# Mutating a minibinder against an actinomycete DJ-1/PfpI family protein

The starting design is a 66-residue minibinder that lays a strand alongside a target strand and rests a helix against a target helix. The target is a DJ-1/PfpI family protein from Actinomycetes, possibly just one domain of it.

Target sequence: MPTSRSPTLDPSDYVAIVVPGGRAPEYIRNNKDAQRIVQYFFEKDRPVAATCHGPLLLAASGVLNGRTSSAYPELAVDVETAGGVFENGAAVVDGQLVTARAWPDNGPWMRAFLEVLDAAGARAAA

Starting binder: QPLRFRIRVVRDRDGNLVAVLFLFASREAVEAASRLFVEYPHVLDSGDYVIELDANGEPRVVRIDQ

Folding the sequences together gives this model.
């Protein structure tokens, strides 16, 4: 399988990230580049949304300690093992972080996330 | 102006897809992409993309980093 060199990604150029679930969540959570991007967004208090198995990347990135997070319900133990508080909800907001269980939650999930983005934009403009 | 976002695809040493992240440069890009999040859990390659609306108002992803 060919690997091509991509331009260096600078996470500071972006205002938000979304971590959707995937068919290979065990691979997503082990990736050091993905972890570094997630950690950057949490360090800078920038908006992060995650759904379904996406919170496994957050857990692996070490950013869930003390945070309330939803996820695919079978992952409650993974959230808790990472030091988080699992909440079974469609749009669980904890500061910059907005999480959801699965794609049927997309409406309330994205609505809540846009509100977090608006709050972040208001702070930057002030 | 185009609603720009970037999909980061990262592969392990065996070539398996190991990360999908959507990075957005603006709130407007997030709003336009919201319909695609359920339908777009994986990407095959890293790149730069824009979201265009088709004739029915449905978003679609177009790759622009060639």
């Amino acid at each position: 399988m060919p690997t091509s060199r991509s331009p260096t990604l600078d996470p500071s150029d972006y205002v938000a990230i979304v971590v959707p679930g995937g068919r290979a969540p065990e691979y997503i959570r082990n990736n050091k580049d993905a972890q570094r991007i997630v950690q950057y967004f949490f360090e800078k208090d920038r908006p992060v949304a995650a759904t379904c198995h996406g919170p496994l990347l957050l857990a692996a990135s070490g950013v869930l300690n003390g945070r309330t997070s939803s996820a695919y319900p079978e992952l409650a133990v993974d959230v808790e093992t990472a030091g988080g508080v699992f909440e079974n909800g469609a749009a669980v907001v904890d500061g910059q972080l907005v999480t959801a269980r699965a794609w049927p939650d997309n409406g309330p999930w994205m609505r809540a996330f846009l509100e977090v983005l608006d709050a972040a934009g208001a702070r930057a403009a002030a | 102006q185009p609603l720009r976002f970037r999909i980061r695809v990262v592969r392990d040493r065996d070539g398996n897809l190991v990360a999908v992240l959507f990075l957005f440069a603006s709130r407007e890009a997030v709003e336009a992409a919201s319909r695609l999040f359920v339908e777009y859990p994986h990407v095959l390659d890293s790149g730069d993309y824009v979201i265009e609306l088709d004739a029915n108002g449905e978003p679609r992803v177009v790759r622009i980093d060639q």

On the binder's second strand, Phe22 and Phe24 make backbone hydrogen bonds to the target's Val15, Ala16 and Val18. The binder's first helix covers target Met110, Phe113, Leu114 and Leu117. Binder Arg8 and Arg27 form salt bridges with target Asp33 and Asp118, respectively.

All structures and binding effects here are computed, not measured. Each design mutates the template, meaning the best binder so far, and is compared with it.

## Leucine 17 to arginine, phenylalanine 22 to tyrosine

Both sit on the binder's second strand. Leu17 has no steady contact, while Phe22 pairs with target Val18 and leans on target Pro20.

The pair is expected to enhance affinity greatly, and becomes the template. Arg17 makes no steady contact either, and Tyr22 keeps the same partners. The gain appears at binder Leu44, which now meets target Pro20 and Trp109 and hydrogen-bonds to Gly21 through the backbone. Better seating of that second helix may explain the result, though neither mutation can be credited alone.

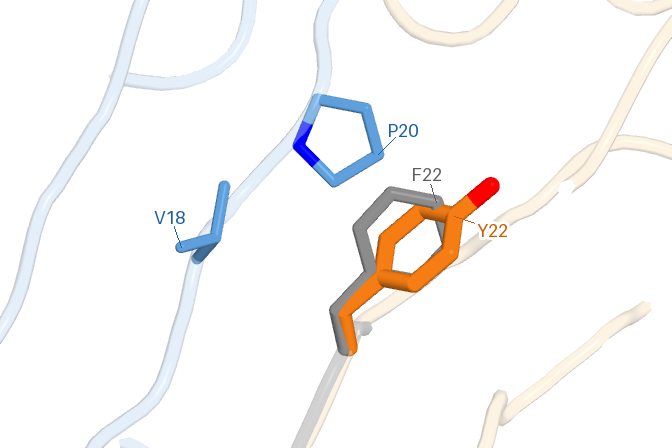
Phenylalanine 22 to tyrosine beside target Val18 and Pro20, with the old side chain gray, the new one orange and target residues blue. Throughout, dashed lines are the polar contacts of just the one model drawn; the discussion ignores those that don't recur across predictions.

## Arginine 6 to isoleucine, arginine 8 to glutamine, phenylalanine 37 to tyrosine

Binder Arg6 rests on target Tyr14, and Arg8 pairs with Asp33. In the first helix, Phe37 contacts target Val18 and Met110 and hydrogen-bonds to Asn106 through its backbone.

Together these are expected to reduce affinity sharply. Ile6 still reaches Tyr14, but neutral Gln8 loses the salt bridge, Tyr37 leaves Val18, and binder Leu44 lets go. Lost charge pairing and a hydroxyl in a greasy site could both contribute.

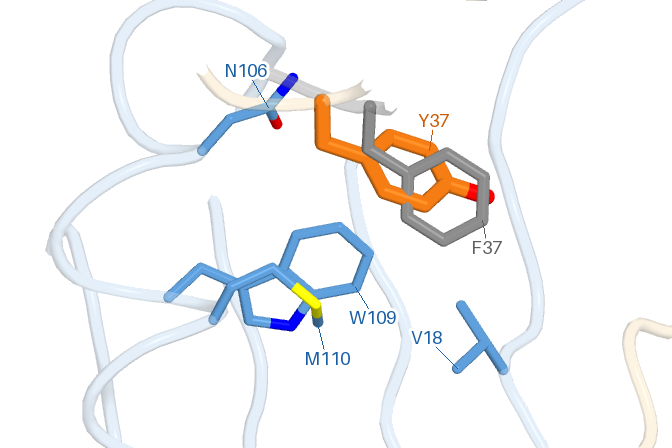
Phenylalanine 37 to tyrosine, with target Val18, Asn106, Trp109 and Met110.

## Aspartate 12 to glutamate, leucine 44 to methionine

Asp12, on the binder's first strand, lies against target Tyr27. Leu44 engages target Pro20, Gly21 and Trp109.

A large reduction in affinity is expected. Neither replacement keeps a steady contact. Both are conservative on paper, but the longer, more flexible side chains probably fit these spots poorly.

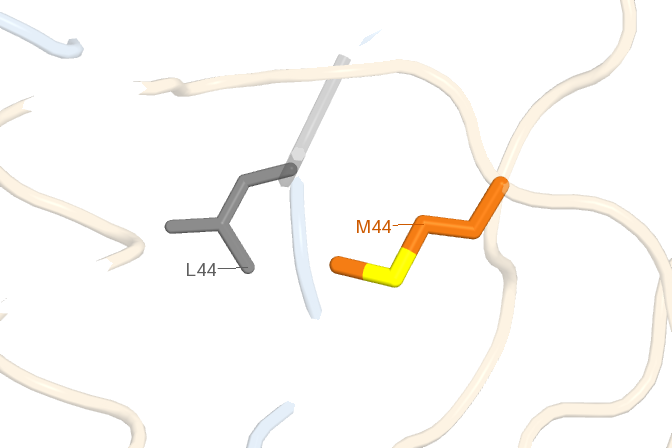
Leucine 44 to methionine, with the old binder laid onto the new pose and no target residue near enough to draw.

## Valine 10 to proline, arginine 11 to glycine

In the binder's first strand, Val10 only grazes target Tyr27 and Asn31, and Arg11 has no steady partner.

This design is expected to reduce affinity greatly, and no reliable bound arrangement emerges. With so little contact to lose, the likelier problem is the strand itself: proline removes a backbone hydrogen-bond donor, and glycine adds flexibility.

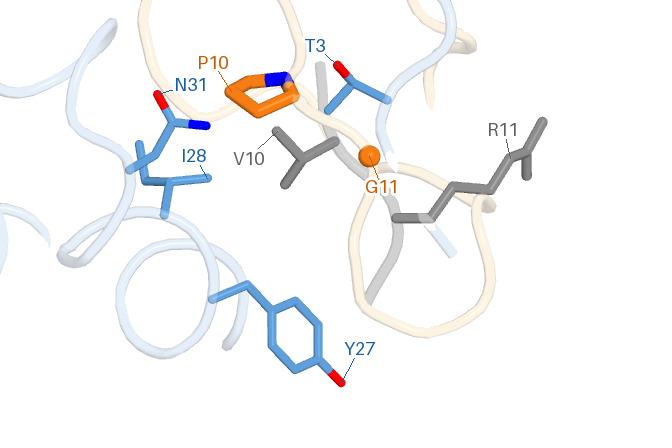
Valine 10 to proline and arginine 11 to glycine, near target Thr3, Tyr27, Ile28 and Asn31.

## Phenylalanine 24 to valine, leucine 44 to valine, aspartate 45 to threonine

Binder Phe24 pairs with target Val15 and Ala16 and covers Val18. Leu44 sits on target Pro20 and Trp109, while Asp45 brushes the Gly21 loop and Trp103.

Affinity is expected to fall steeply, and the binder's placement becomes uncertain. Valine may be too short to fill either hydrophobic site, and beta-branched residues also tend to suit helices poorly.

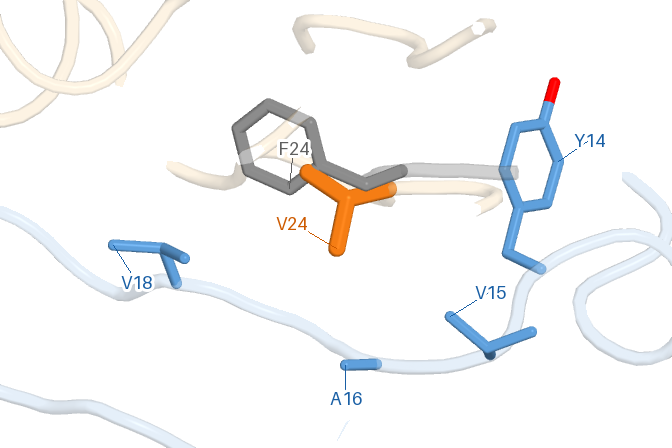
Phenylalanine 24 to valine, with target Tyr14, Val15, Ala16 and Val18.

## Arginine 17 to leucine, phenylalanine 24 to proline, glutamate 31 to alanine

Binder Arg17 has no steady contact, Phe24 pairs with the target strand, and Glu31 lies on target Leu114.

The combination is expected to reduce affinity severely, with no dependable pose. Proline is the natural suspect, since it removes both the aromatic ring and the backbone NH from a strand-pairing position, but its effect is not isolated.

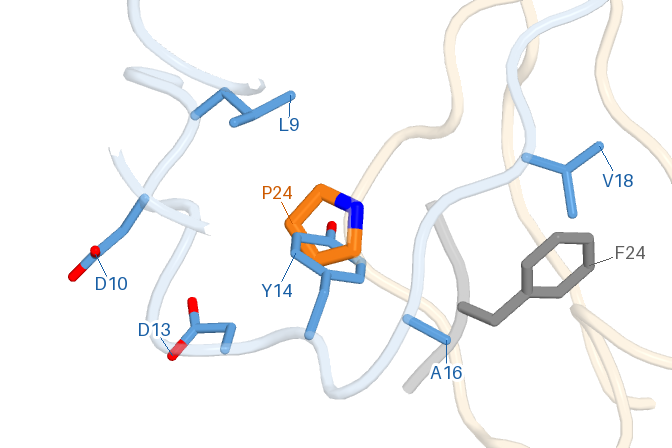
Phenylalanine 24 to proline, with the variant laid onto the earlier pose, near target Leu9, Asp10, Asp13, Tyr14, Ala16 and Val18.

## Leucine 23 to glutamine, alanine 25 to glutamate

Binder Leu23 nestles among target Leu9, Tyr14 and Ile17. Ala25, in the following loop, skims target Asp13 through Val15.

Here a large loss of affinity is expected. The binder adopts a different pose, with Gln23 hydrogen-bonding to the backbone of target Asp13 and Glu25 finding no steady partner. A polar amide probably cannot replace leucine in that hydrophobic cluster, and Asp13 may repel the glutamate.

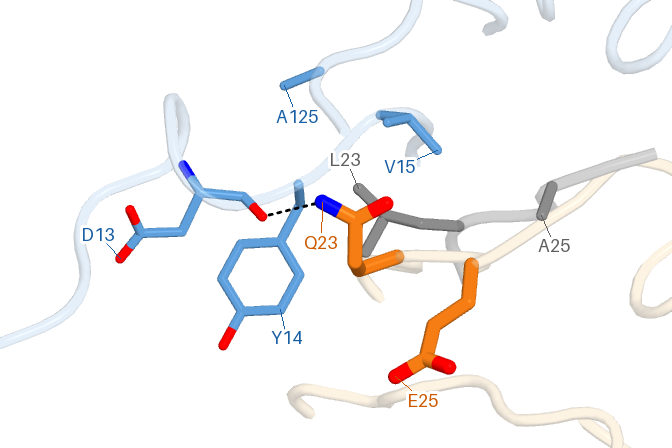
Leucine 23 to glutamine and alanine 25 to glutamate, with the old binder laid onto the new pose, near target Asp13, Tyr14, Val15 and Ala125.

## Alanine 19 to tyrosine, valine 30 to methionine

Binder Ala19 lightly touches target Pro20, Ala24 and Ile28. Val30 fits against target Phe113, Leu114 and Leu117.

These are expected to reduce affinity substantially. Tyr19 makes only glancing contact, while Met30 extends to target Val18 and Met110. However, binder Val38 leaves target Asn106, and Leu44 loses Pro20 and Gly21. Added bulk may prop the binder away from those sites.

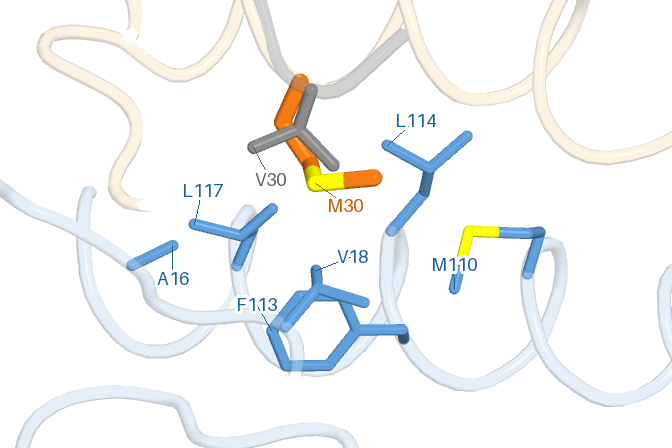
Valine 30 to methionine among target Ala16, Val18, Met110, Phe113, Leu114 and Leu117.

## Phenylalanine 37 to tyrosine, aspartate 45 to proline

Binder Phe37 contacts target Val18, Asn106 and Met110, and Asp45 hovers by the target's Gly21 loop.

The expected effect is reduced affinity. Neither new residue holds a contact. Binder Arg4 gains a hydrogen bond to target Tyr14, but Pro41 leaves Trp103 and Leu44 leaves Pro20 and Gly21. Both Tyr37 designs loosen Leu44, suggesting the hydroxyl is unwelcome, although proline could also distort the second helix.

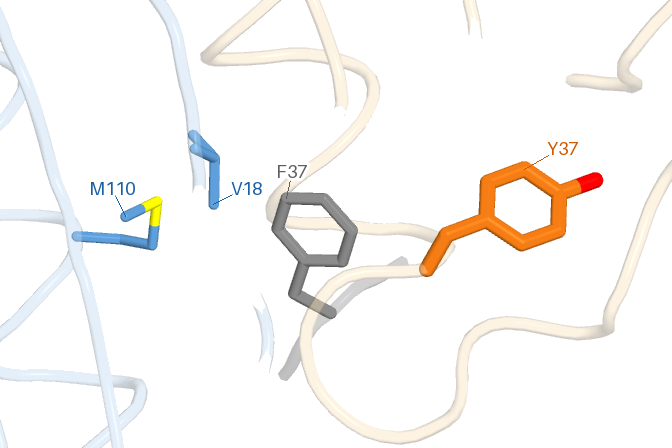
Phenylalanine 37 to tyrosine beside target Val18 and Met110.

## Leucine 21 to valine, alanine 25 to lysine

From the binder's second strand, Leu21 reaches target Val19 and Ile37. Ala25 sits loosely beside target Tyr14.

This pair is expected to reduce affinity. Val21 touches target Ile17 instead, Lys25 lies on Tyr14, and binder Leu23 picks up Phe41. These additions apparently fail to make up for leucine's deeper hydrophobic reach.

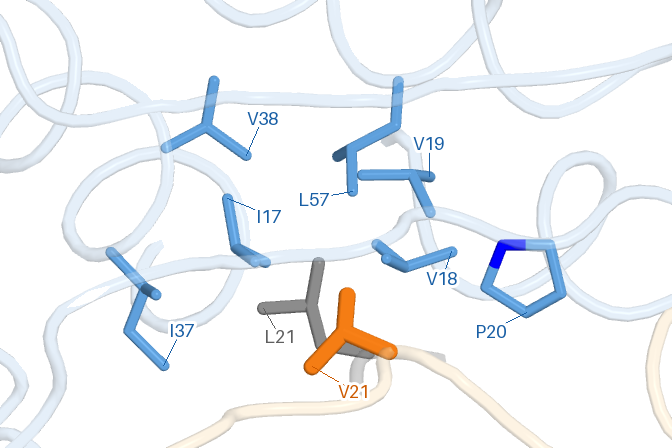
Leucine 21 to valine, with target Ile17, Val18, Val19, Pro20, Ile37, Val38 and Leu57.

## Tyrosine 22 to glycine, leucine 44 to alanine

Binder Tyr22 and Leu44 both rest on target Pro20, with Tyr22 also pairing to Val18 and Leu44 reaching Gly21 and Trp109.

Trimming both is expected to reduce affinity drastically, and the complex has no trustworthy pose. The mutations probably strip the hydrophobic cover from Pro20, while glycine may loosen the pairing strand.

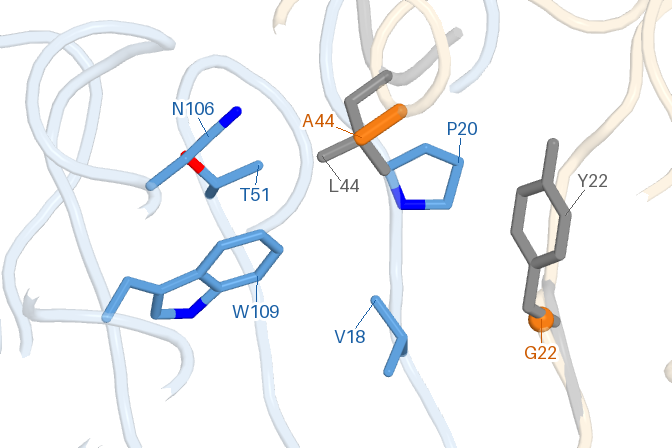
Leucine 44 to alanine and tyrosine 22 to glycine, with target Val18, Pro20, Thr51, Asn106 and Trp109.

## Aspartate 12 to glutamate, valine 20 to alanine, phenylalanine 24 to serine

Binder Asp12 touches target Tyr27, Val20 touches Ile28, and Phe24 covers Val18 while pairing with the target strand.

A major drop in affinity is expected, with the binding mode left unresolved. Serine can make the same backbone bonds as phenylalanine, so lost hydrophobic bulk is a plausible cause. Every Phe24 replacement has fared badly, though always alongside other mutations.

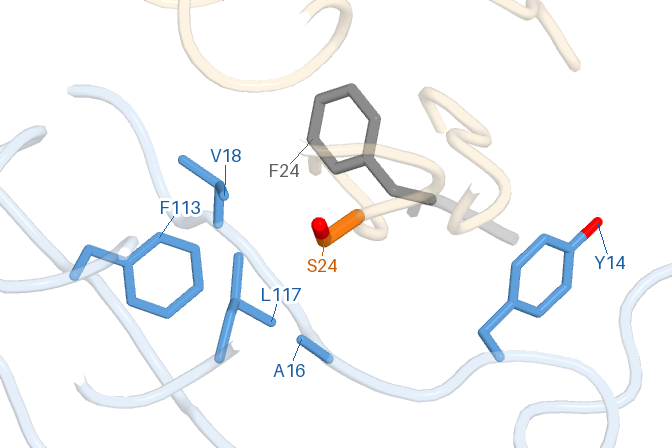
Phenylalanine 24 to serine, near target Tyr14, Ala16, Val18, Phe113 and Leu117.

## Asparagine 16 to serine, arginine 27 to glycine

Asn16 sits in a binder loop without a steady contact. Arg27 lies along target Leu114 and Leu117 and forms a salt bridge with Asp118.

The design is expected to reduce affinity greatly and finds no convincing pose. Glycine is the likelier cause, as it gives up both packing and charge and tends to destabilize helices.

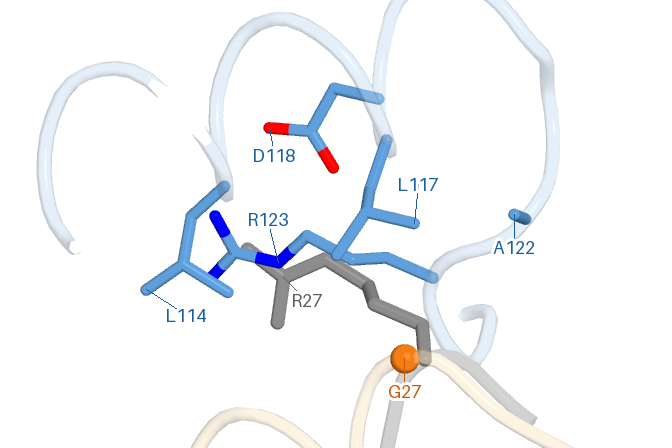
Arginine 27 to glycine, with target Leu114, Leu117, Asp118, Ala122 and Arg123.

## Aspartate 12 to phenylalanine, valine 20 to proline, aspartate 65 to glutamate

Binder Asp12 contacts target Tyr27, Val20 contacts Ile28, and Asp65 has no steady partner.

This set is expected to enhance affinity, so it becomes the template. The pose shifts, and Phe12 settles among target Ile28, Asn31, Asp33, Ala34 and Ile37. Binder Pro20 just grazes the target's own Pro20, and Glu65 stays free. Binder Arg17 gains target Tyr27, while Phe37 loses Val18 and its Asn106 hydrogen bond. The ring at 12 plausibly drives the gain by covering nonpolar surface that suits neither acidic residue, but it is not tested alone.

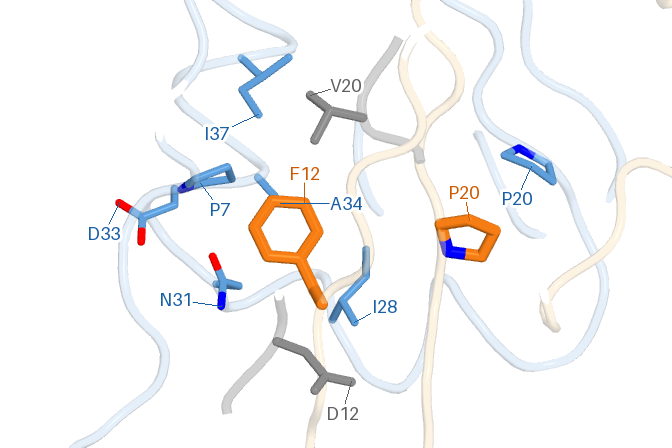
Aspartate 12 to phenylalanine and valine 20 to proline, with the old binder laid onto the new pose, near target Pro7, Pro20, Ile28, Asn31, Asp33, Ala34 and Ile37.

## Arginine 6 to leucine, leucine 23 to isoleucine, glutamate 39 to aspartate

Binder Arg6 lies on target Tyr14 and hydrogen-bonds to it. Leu23 contacts target Leu9, Tyr14, Ile17 and Phe41, and Glu39 touches Trp103.

Affinity is expected to be much reduced. Leu6 keeps the packing without the hydrogen bond, Ile23 keeps its neighbors, and Asp39 loses contact. Binder Val10 also slips off target Leu9, and Leu21 off Ile17 and Ala34. Small losses may add up, though the contacts do not fully explain so large an effect.

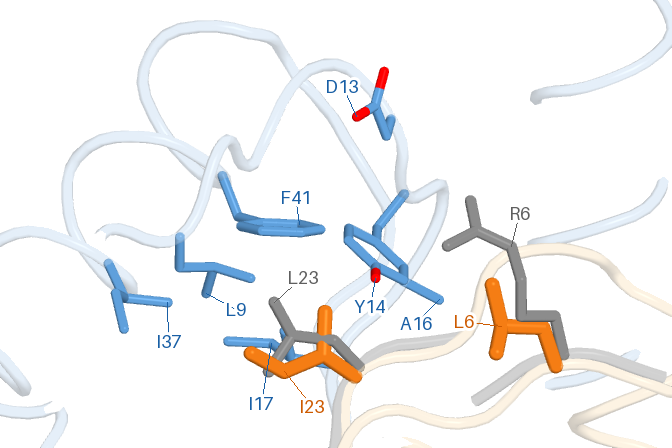
Leucine 23 to isoleucine and arginine 6 to leucine, with target Leu9, Asp13, Tyr14, Ala16, Ile17, Ile37 and Phe41.

## Arginine 8 to tryptophan, tyrosine 22 to glutamate, serine 26 to tyrosine

Binder Arg8 now hydrogen-bonds to the backbone of target Thr8 and lies on Leu9 and Tyr14. Tyr22 pairs with target Val18 and covers Pro20, while Ser26 brushes Val15.

The trio is expected to reduce affinity heavily, leaving no well-defined pose. Glutamate likely puts a charge on nonpolar surface, and the two new rings may add crowding.

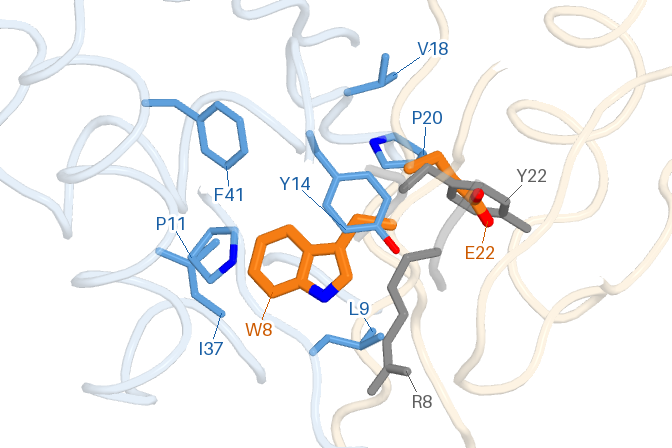
Arginine 8 to tryptophan and tyrosine 22 to glutamate, near target Leu9, Pro11, Tyr14, Val18, Pro20, Ile37 and Phe41.

## Phenylalanine 5 to arginine, tyrosine 22 to tryptophan

Phe5, in a binder loop, has no steady contact. Tyr22 pairs with target Val18 and rests on Pro20.

A large enhancement of affinity is expected, and both mutations are kept. Arg5 stays free, and Trp22 retains the same partners. Binder Pro20 closes onto target Pro20, Leu21 reaches Leu57, and Phe37 regains its Asn106 hydrogen bond, although Val38 loses its own and Glu39 and Tyr40 lose contacts. The broader ring may seat the strand better against the target's proline, but Arg5 could contribute indirectly.

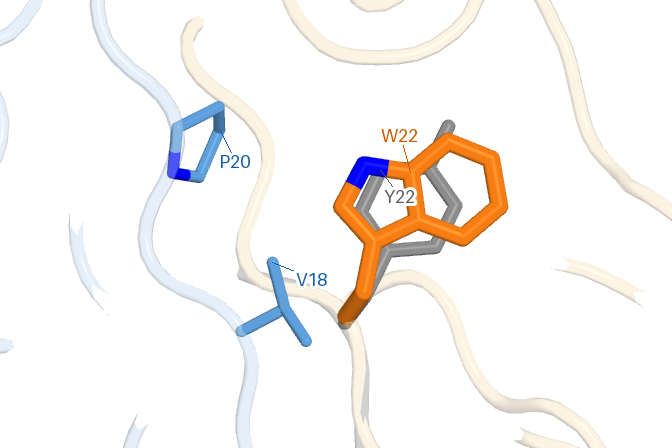
Tyrosine 22 to tryptophan beside target Val18 and Pro20.

## What the predictions favor

That last design is the best overall, with a confidently modelled interface and much higher expected affinity than the start. It carries Arg5, Phe12, Arg17, Pro20, Trp22 and Glu65.

Final binder: QPLRRRIRVVRFRDGNRVAPLWLFASREAVEAASRLFVEYPHVLDSGDYVIELDANGEPRVVRIEQ

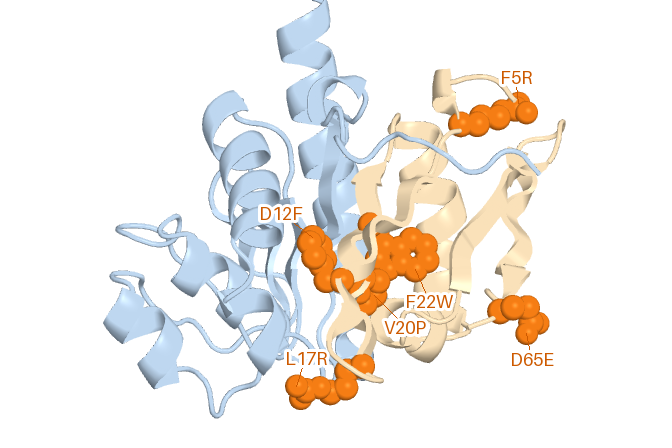
The final complex, with the target pale blue, the binder pale orange and side chains that differ from the start as orange spheres.

Every design combines mutations, so preferences at single positions are inferences. The predictions favor a binder strand paired with target Val15, Ala16 and Val18 and lined with hydrophobic side chains. That means leucines at 21 and 23, phenylalanine at 24, and a large aromatic at 22 over target Pro20. Phenylalanine at binder position 12 adds a patch around target Ile28, Ala34 and Ile37.

In the binder's helices, they favor Arg27 beside target Asp118, a compact Val30 against Phe113, Leu114 and Leu117, phenylalanine at 37, and Leu44 on Pro20 and Trp109. Keeping binder Arg6 and Arg8 near target Tyr14 also looks preferable.

They disfavor shrinking the hydrophobic anchors or making them polar, adding bulk at binder positions 19 and 30 together, and placing glycine at 22 or 27. Proline depends on location: it is tolerated at 20, but appears only in poorer designs at 10, 24 and 45.